# Designing a minibinder for a Streptomyces DUF5133 domain-containing protein

Target sequence: MITPHTQVLRVLLARYAEACARLLEHDTAASRGFLRDTAHTLCVVTGTCGIKDALATADRLLATVATEQSDAAVRPDGASRDQAGQTLAV

Starting binder, 91 residues: SPNAIRIIIELLPLPIERKIDAKEIKEKLKELKKEVAPSKDKEVKKLVLRSLKAMKKFLKRRLKENPSEELKKALKLVEKAAKEIEKAINN

In silico complex, binder last:
């Protein structure tokens, strides 16, 4: 698992939140694509297979860094690029 | 604050739910205001306000299509919260 810097996680979470807001305003192919792209990036960076796990992992990592002030090294990790079987069919 | 962004991410799906729970929205908005009020992070405040305006637009459309008292309550709560946060940004 790559342990990203807190700044990267904060930026990616904000982008995902923006994507959710755009979807609420206009539910289009473009807004759905933006949501999927931001969710995918979060999954990759957190080493998870789904947005629910990505959000939980990001929250845990940010809480841990706040107490430990760790400088996590960034490593390549391609384990989580996609969510097979998870769809935005809602 | 990462807590404010987390609360926004949890809040934004609620208006889409088939059966809206205005009490749940009220509780999340209270938590959000607690995180945003002391924050000096202008980008977080802007994101929060943008998100609440998106919720307001969605709830207005949904209320037009399918009026309900629960939707009216949710819309009023979101409008009030957006006003309060907009005021906080301008201070």
């Amino acid at each position: 698992m790559i342990t990203p810097h807190t700044q990267v996680l904060r930026v990616l979470l904000a982008r995902y939140a923006e994507a959710c807001a755009r979807l609420l305003e206009h539910d289009t192919a473009a807004s759905r694509g933006f949501l999927r792209d931001t969710a995918h990036t979060l999954c990759v960076v957190t080493g998870t297979c789904g947005i629910k796990d990505a959000l939980a992992t990001a929250d845990r990592l940010l809480a841990t860094v706040a107490t430990e002030q760790s400088d996590a090294a960034v490593r390549p990790d391609g384990a989580s690029r996609d969510q097979a079987g998870q769809t935005l069919a809602v | 604050s990462p807590n404010a962004i987390r609360i926004i991410i949890e809040l934004l799906p609620l208006p889409i739910e088939r059966k809206i729970d205005a009490k749940e929205i009220k509780e999340k908005l209270k938590e959000l205001k607690k995180e945003v009020a002391p924050s000096k992070d202008k980008e977080v405040k802007k994101l929060v306000l943008r998100s609440l305006k998106a919720m307001k637009k969605f709830l207005k459309r949904r209320l037009k299509e399918n009026p309900s008292e629960e939707l009216k309550k949710a819309l009023k709560l979101v409008e009030k919260a957006a006003k309060e946060i907009e005021k906080a940004i301008n201070n």

The site was a helical surface of the target, with a largely nonpolar strip formed by Leu13, Ala14, Tyr16, Ala17, Cys20, Ala21, Leu24 and Leu55. Binder helices 1 and 3 covered this strip, while binder Arg6, Asp41 and Arg50 formed salt bridges with target Asp59, Arg10 and Glu18, respectively.

All structures and outcomes here were computed rather than measured. Every substitution was made in the binder, and each design was compared with the reference, the best design up to that point, beginning with the starting sequence.

## Design 1

Changing Arg6 to Leu, Leu47 to Arg and Arg50 to Tyr decreased predicted binding. Leu6 touched target Leu13 and Asp59 but could not form the salt bridge. Tyr50 exchanged the bridge to target Glu18 for a hydrogen bond to Glu25, and Arg47 lost contact with target Ala17. The lost charge pairs may have outweighed the new contacts.

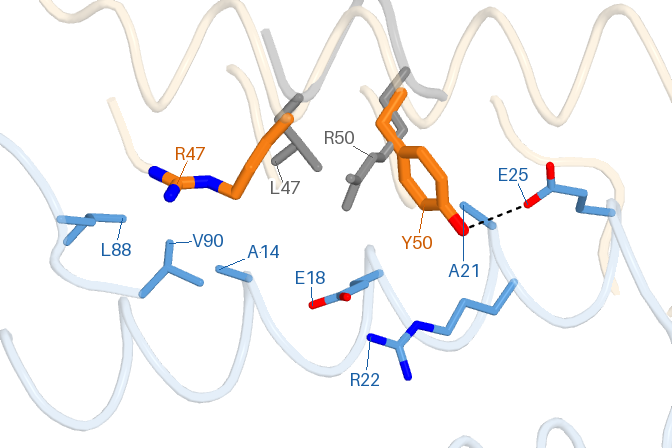
Arg50 to Tyr and Leu47 to Arg (old side chains gray, new orange), with target Ala14, Glu18, Ala21 and Glu25 (blue). In every panel, a dashed line is a polar contact in that particular model; a bond that most other predictions lack is treated as absent in the text.

## Design 2

Ile5 to Trp, Leu12 to Met and Arg61 to Trp were predicted to make binding much weaker. No reliable bound arrangement emerged. Ile5 had rested on target Leu13 and Ala14, and Arg61 had hydrogen-bonded to the backbone of target Leu24 and Glu25. Bulky tryptophans may have disrupted either role.

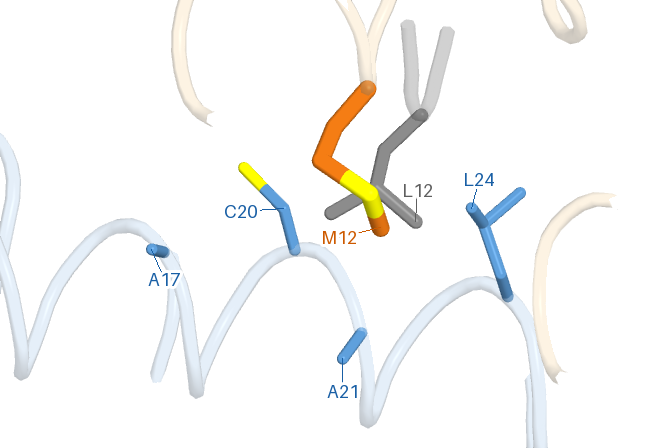
Leu12 to Met, with target Ala17, Cys20, Ala21 and Leu24.

## Design 3

With Ser1 to Asp, Pro2 to Leu and Asp41 to Tyr, the modelled interaction was severely undermined, and the binder's placement became uncertain. Ser1 and Pro2 had made little contact, so removing the charge that paired binder Asp41 with target Arg10 was a plausible, though unisolated, cause.

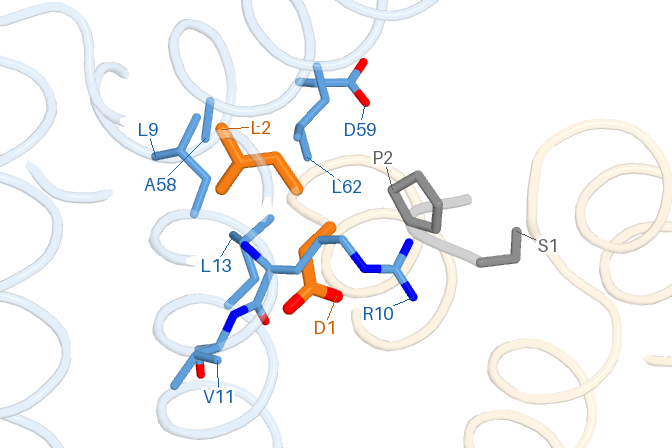
Pro2 to Leu and Ser1 to Asp, overlaid on the reference pose near target Arg10, Leu13 and Leu62.

## Design 4

The design carrying Leu12 to Met and Glu31 to Leu was expected to bind about as strongly as the reference, which was retained. Met12 covered target Ala17, Cys20, Ala21 and Leu24 as leucine had, consistent with their similar size and hydrophobicity. Binder position 31 made no lasting contact in either form.

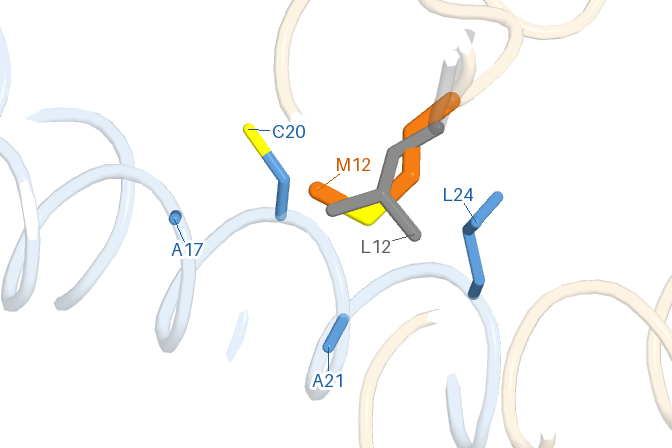
Leu12 to Met beside target Ala17, Cys20, Ala21 and Leu24.

## Design 5

For Ile5 to Val, Arg6 to Gln and Ala54 to Gly, the prediction was a loss of affinity. Val5 kept target Leu13 but not Ala14, and Gln6 offered target Asp59 a hydrogen bond in place of a salt bridge. Gly54 only grazed target Ala21 and Glu25, where alanine's methyl group had rested. Glycine also tends to destabilize helices, which may have added to the cost.

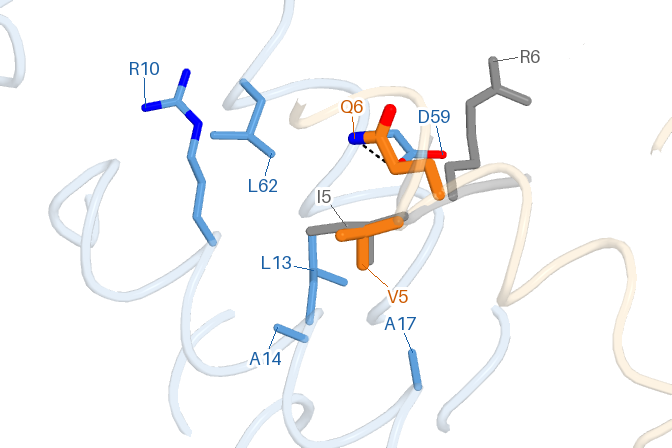
Ile5 to Val and Arg6 to Gln, with target Leu13, Ala14 and Asp59.

## Design 6

Asp41 to Tyr with Ala54 to Met greatly hindered predicted binding, leaving no dependable model of the complex. The binder again lost the charge facing target Arg10, and methionine may have been too large for the space against target Ala21 and Glu25.

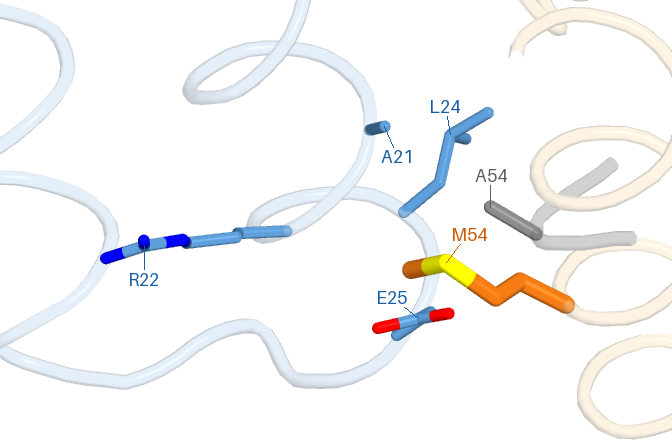
Ala54 to Met, overlaid on the reference pose near target Ala21, Leu24 and Glu25.

## Design 7

Leu12 to Phe, Leu47 to Val and Arg50 to Phe brought a large decrease in computed binding. The binder could not be placed reliably. Possible causes included a rigid ring crowding the target surface around Ala17 and Ala21, a shorter reach toward target Ala14, and the loss of a positive partner for target Glu18.

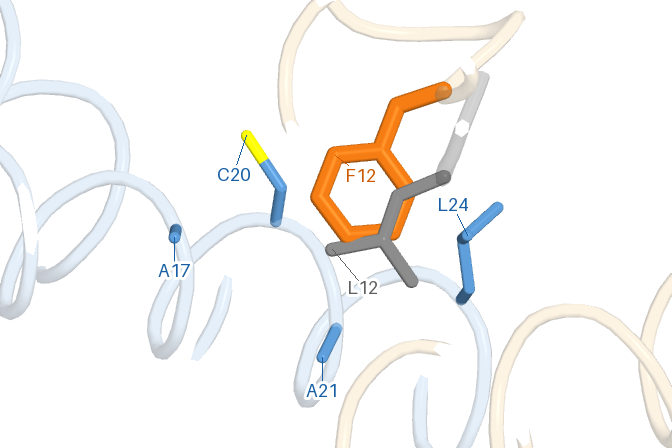
Leu12 to Phe, with target Ala17, Cys20, Ala21 and Leu24.

## Design 8

According to the prediction, Ser51 to Ile and Phe58 to Val would make binding far weaker. The bound geometry was unresolved. In the reference, Ser51 had just brushed target Ala21 and Phe58 had lain against target Leu24, so the pair perhaps added bulk where room was scarce and removed it where it was useful.

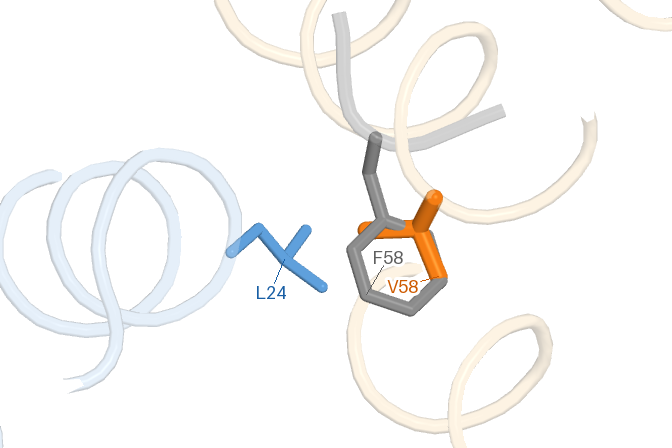
Phe58 to Val beside target Leu24.

## Design 9

Once Leu12 to Trp and Phe58 to Lys were made, the modelled interaction was weakened. Trp12 lay on target Cys20, Leu23 and Leu24, giving up Ala17 and Ala21. Lys58 still reached target Leu24, but binder Arg61 lost its hydrogen bond to that residue's backbone. The large indole may have fitted poorly between the helices.

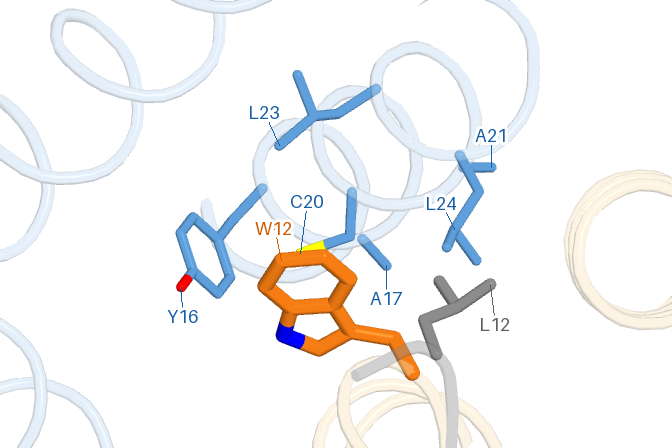
Leu12 to Trp, with target Ala17, Cys20, Ala21, Leu23 and Leu24.

## Design 10

The design with Arg6 to Trp and Ile16 to Val was predicted to bind less strongly than the reference. Trp6 spread over target Leu13, Leu55 and Asp59 without the salt bridge, while Val16 no longer reached target Leu24. As in design 1, extra nonpolar contact at binder position 6 apparently failed to offset the losses.

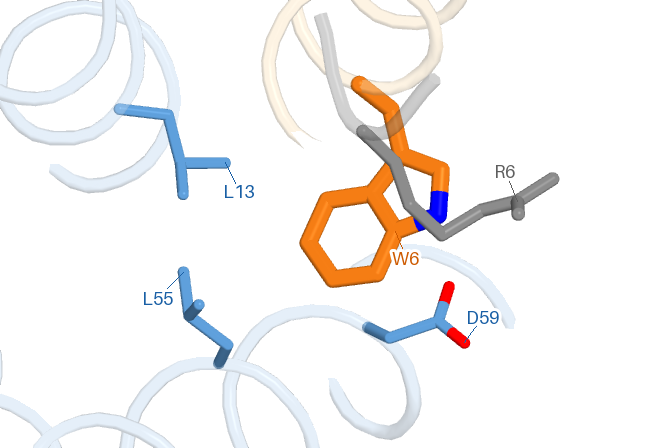
Arg6 to Trp, with target Leu13, Leu55 and Asp59.

## Design 11

Leu12 to Gln and Pro13 to His gave a predicted gain of affinity, and this design became the reference. Gln12 kept contact with target Cys20 and Leu24 while hydrogen-bonding to the backbone of Ala17 and Ala21. Proline had made no consistent contact, whereas His13 lay against target Tyr16 and hydrogen-bonded to it.

Nearby, binder Ile8, Pro15 and Ile16 picked up target Ala17, Leu24 and Cys20, respectively, although binder Ile5 left target Ala14. Adding hydrogen bonds while retaining packing probably helped, but neither substitution was tested alone.

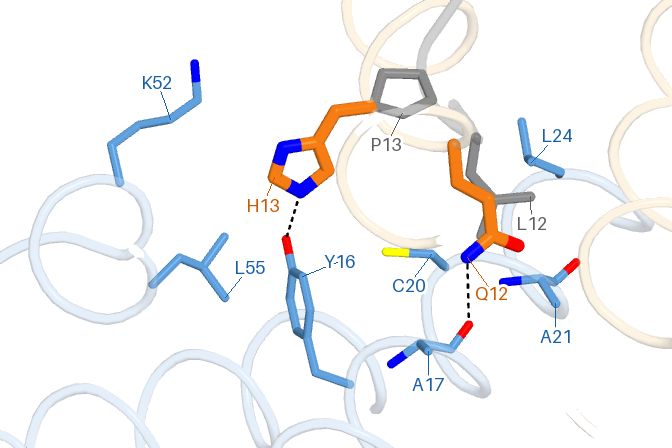
Leu12 to Gln and Pro13 to His, with target Tyr16, Ala17, Cys20, Ala21 and Leu24.

## Design 12

Pro2 to Trp, Ile16 to Asp and Glu17 to Asp hindered computed binding. Trp2 kept target Leu62 and added Leu13 and a hydrogen bond to Asp59. However, Asp16 abandoned target Cys20, Leu23 and Leu24, a patch ill suited to a carboxylate. Asp17 lost glutamate's salt bridge to target Lys52, perhaps because it was a methylene shorter.

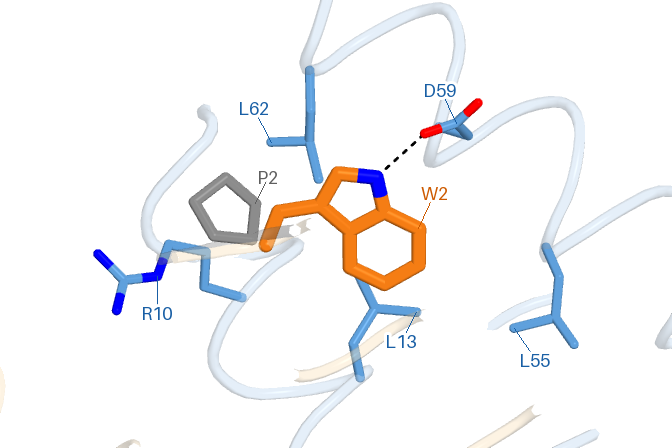
Pro2 to Trp, with target Leu13, Asp59 and Leu62.

## Design 13

Ile8 to Tyr and Glu17 to Lys sharply decreased predicted binding. Tyr8 touched target Ala17 as isoleucine had. Lys17 lost the bridge to target Lys52, and binder Ile16 slipped off target Cys20. Charge reversal was a likely contributor, though a cost from tyrosine could not be excluded.

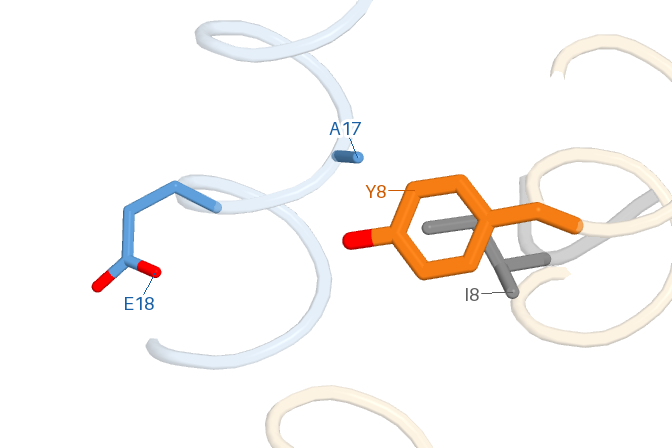
Ile8 to Tyr, with target Ala17 and Glu18.

## Design 14

Ile5 to Val and Ile16 to Leu were predicted to make little difference to binding, so the reference stood. Val5 preserved the contact with target Leu13. Leu16 held target Leu23 and Leu24 but not Cys20, suggesting that this position tolerated another aliphatic side chain of the same size.

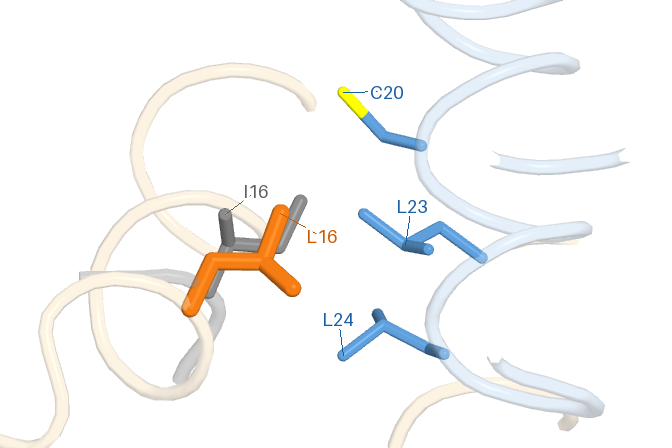
Ile16 to Leu, with target Cys20, Leu23 and Leu24.

## Design 15

With Ile5 to Val, Pro15 to Leu and Asn66 to Glu, the modelled interaction was strengthened, and all three entered the reference. Val5 and Leu15 touched target Leu13 and Leu24, respectively, like their predecessors, while Glu66 sat in a loop without persistent target contact. Binder Leu47 gained target Glu18, but binder Ile8 and Arg50 lost target Ala17 and Ala21. These contacts did not explain the gain. Replacing proline may have steadied binder helix 1.

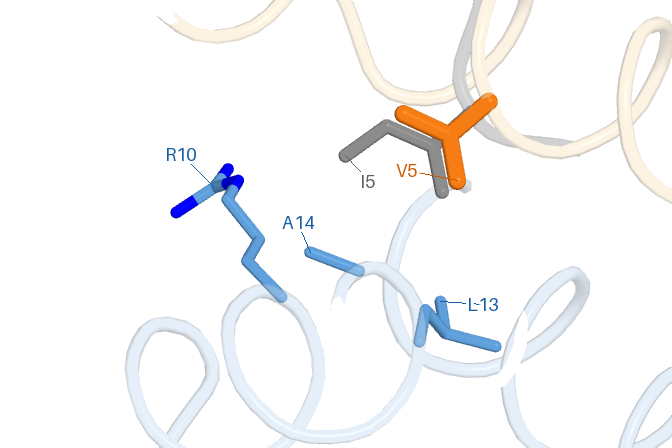
Ile5 to Val, with target Arg10, Leu13 and Ala14.

## Design 16

The design carrying Gln12 to Leu and Leu47 to Phe was expected to bind less strongly than the reference. Leu12 covered the same area without glutamine's hydrogen bonds to the target backbone. Phe47 kept only target Ala17, losing Ala14 and Glu18, and binder Arg50 lost its bridge to target Glu18. Either substitution could have been responsible.

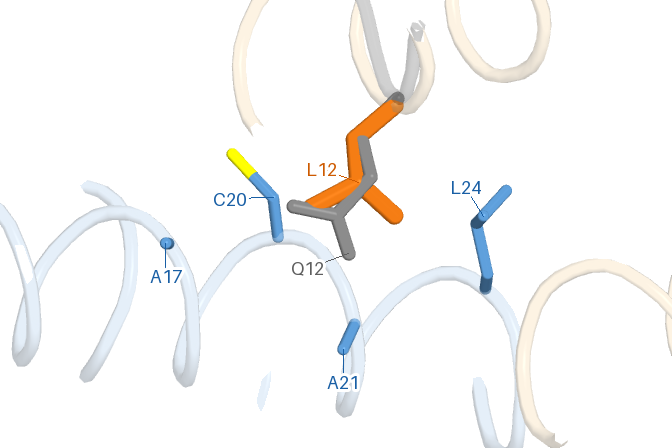
Gln12 to Leu, with target Ala17, Cys20, Ala21 and Leu24.

## The resulting binder

Design 15 was the best overall, combining Ile5 to Val, Leu12 to Gln, Pro13 to His, Pro15 to Leu and Asn66 to Glu. Its interface was confidently modelled, and its predicted binding was far better than that of the starting binder.

Final sequence: SPNAVRIIIELQHLLIERKIDAKEIKEKLKELKKEVAPSKDKEVKKLVLRSLKAMKKFLKRRLKEEPSEELKKALKLVEKAAKEIEKAINN

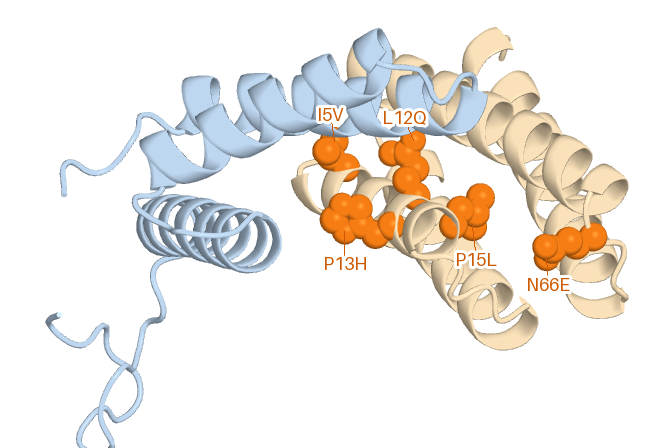
The final complex, with the target pale blue, the binder pale orange and the substituted side chains as orange spheres.

## What this target wants from a binder

The predictions favored moderately sized nonpolar side chains along the target's strip: binder Val5 on target Leu13, Ile9 on target Tyr16, Ala17 and Leu55, and Leu47 on target Ala14 and Ala17. Around target Leu24, they favored binder Leu15, Phe58 and isoleucine or leucine at 16, with a small Ala54 facing target Ala21.

The favored polar residues had specific partners. Binder Gln12 and Arg61 hydrogen-bonded to the target backbone, and binder His13 to target Tyr16. Salt bridges joined binder Arg6 to target Asp59, Glu17 to target Lys52, Arg50 to target Glu18 and Glu25, and Lys57 to target Glu25.

The predictions argued against removing the binder's charges at 6, 41 or 50, shortening or reversing the acid at 17, placing aromatic rings at 12, shrinking 16, or replacing Leu47, Ala54 or Phe58. Because substitutions always came in groups, each of these preferences remained an inference.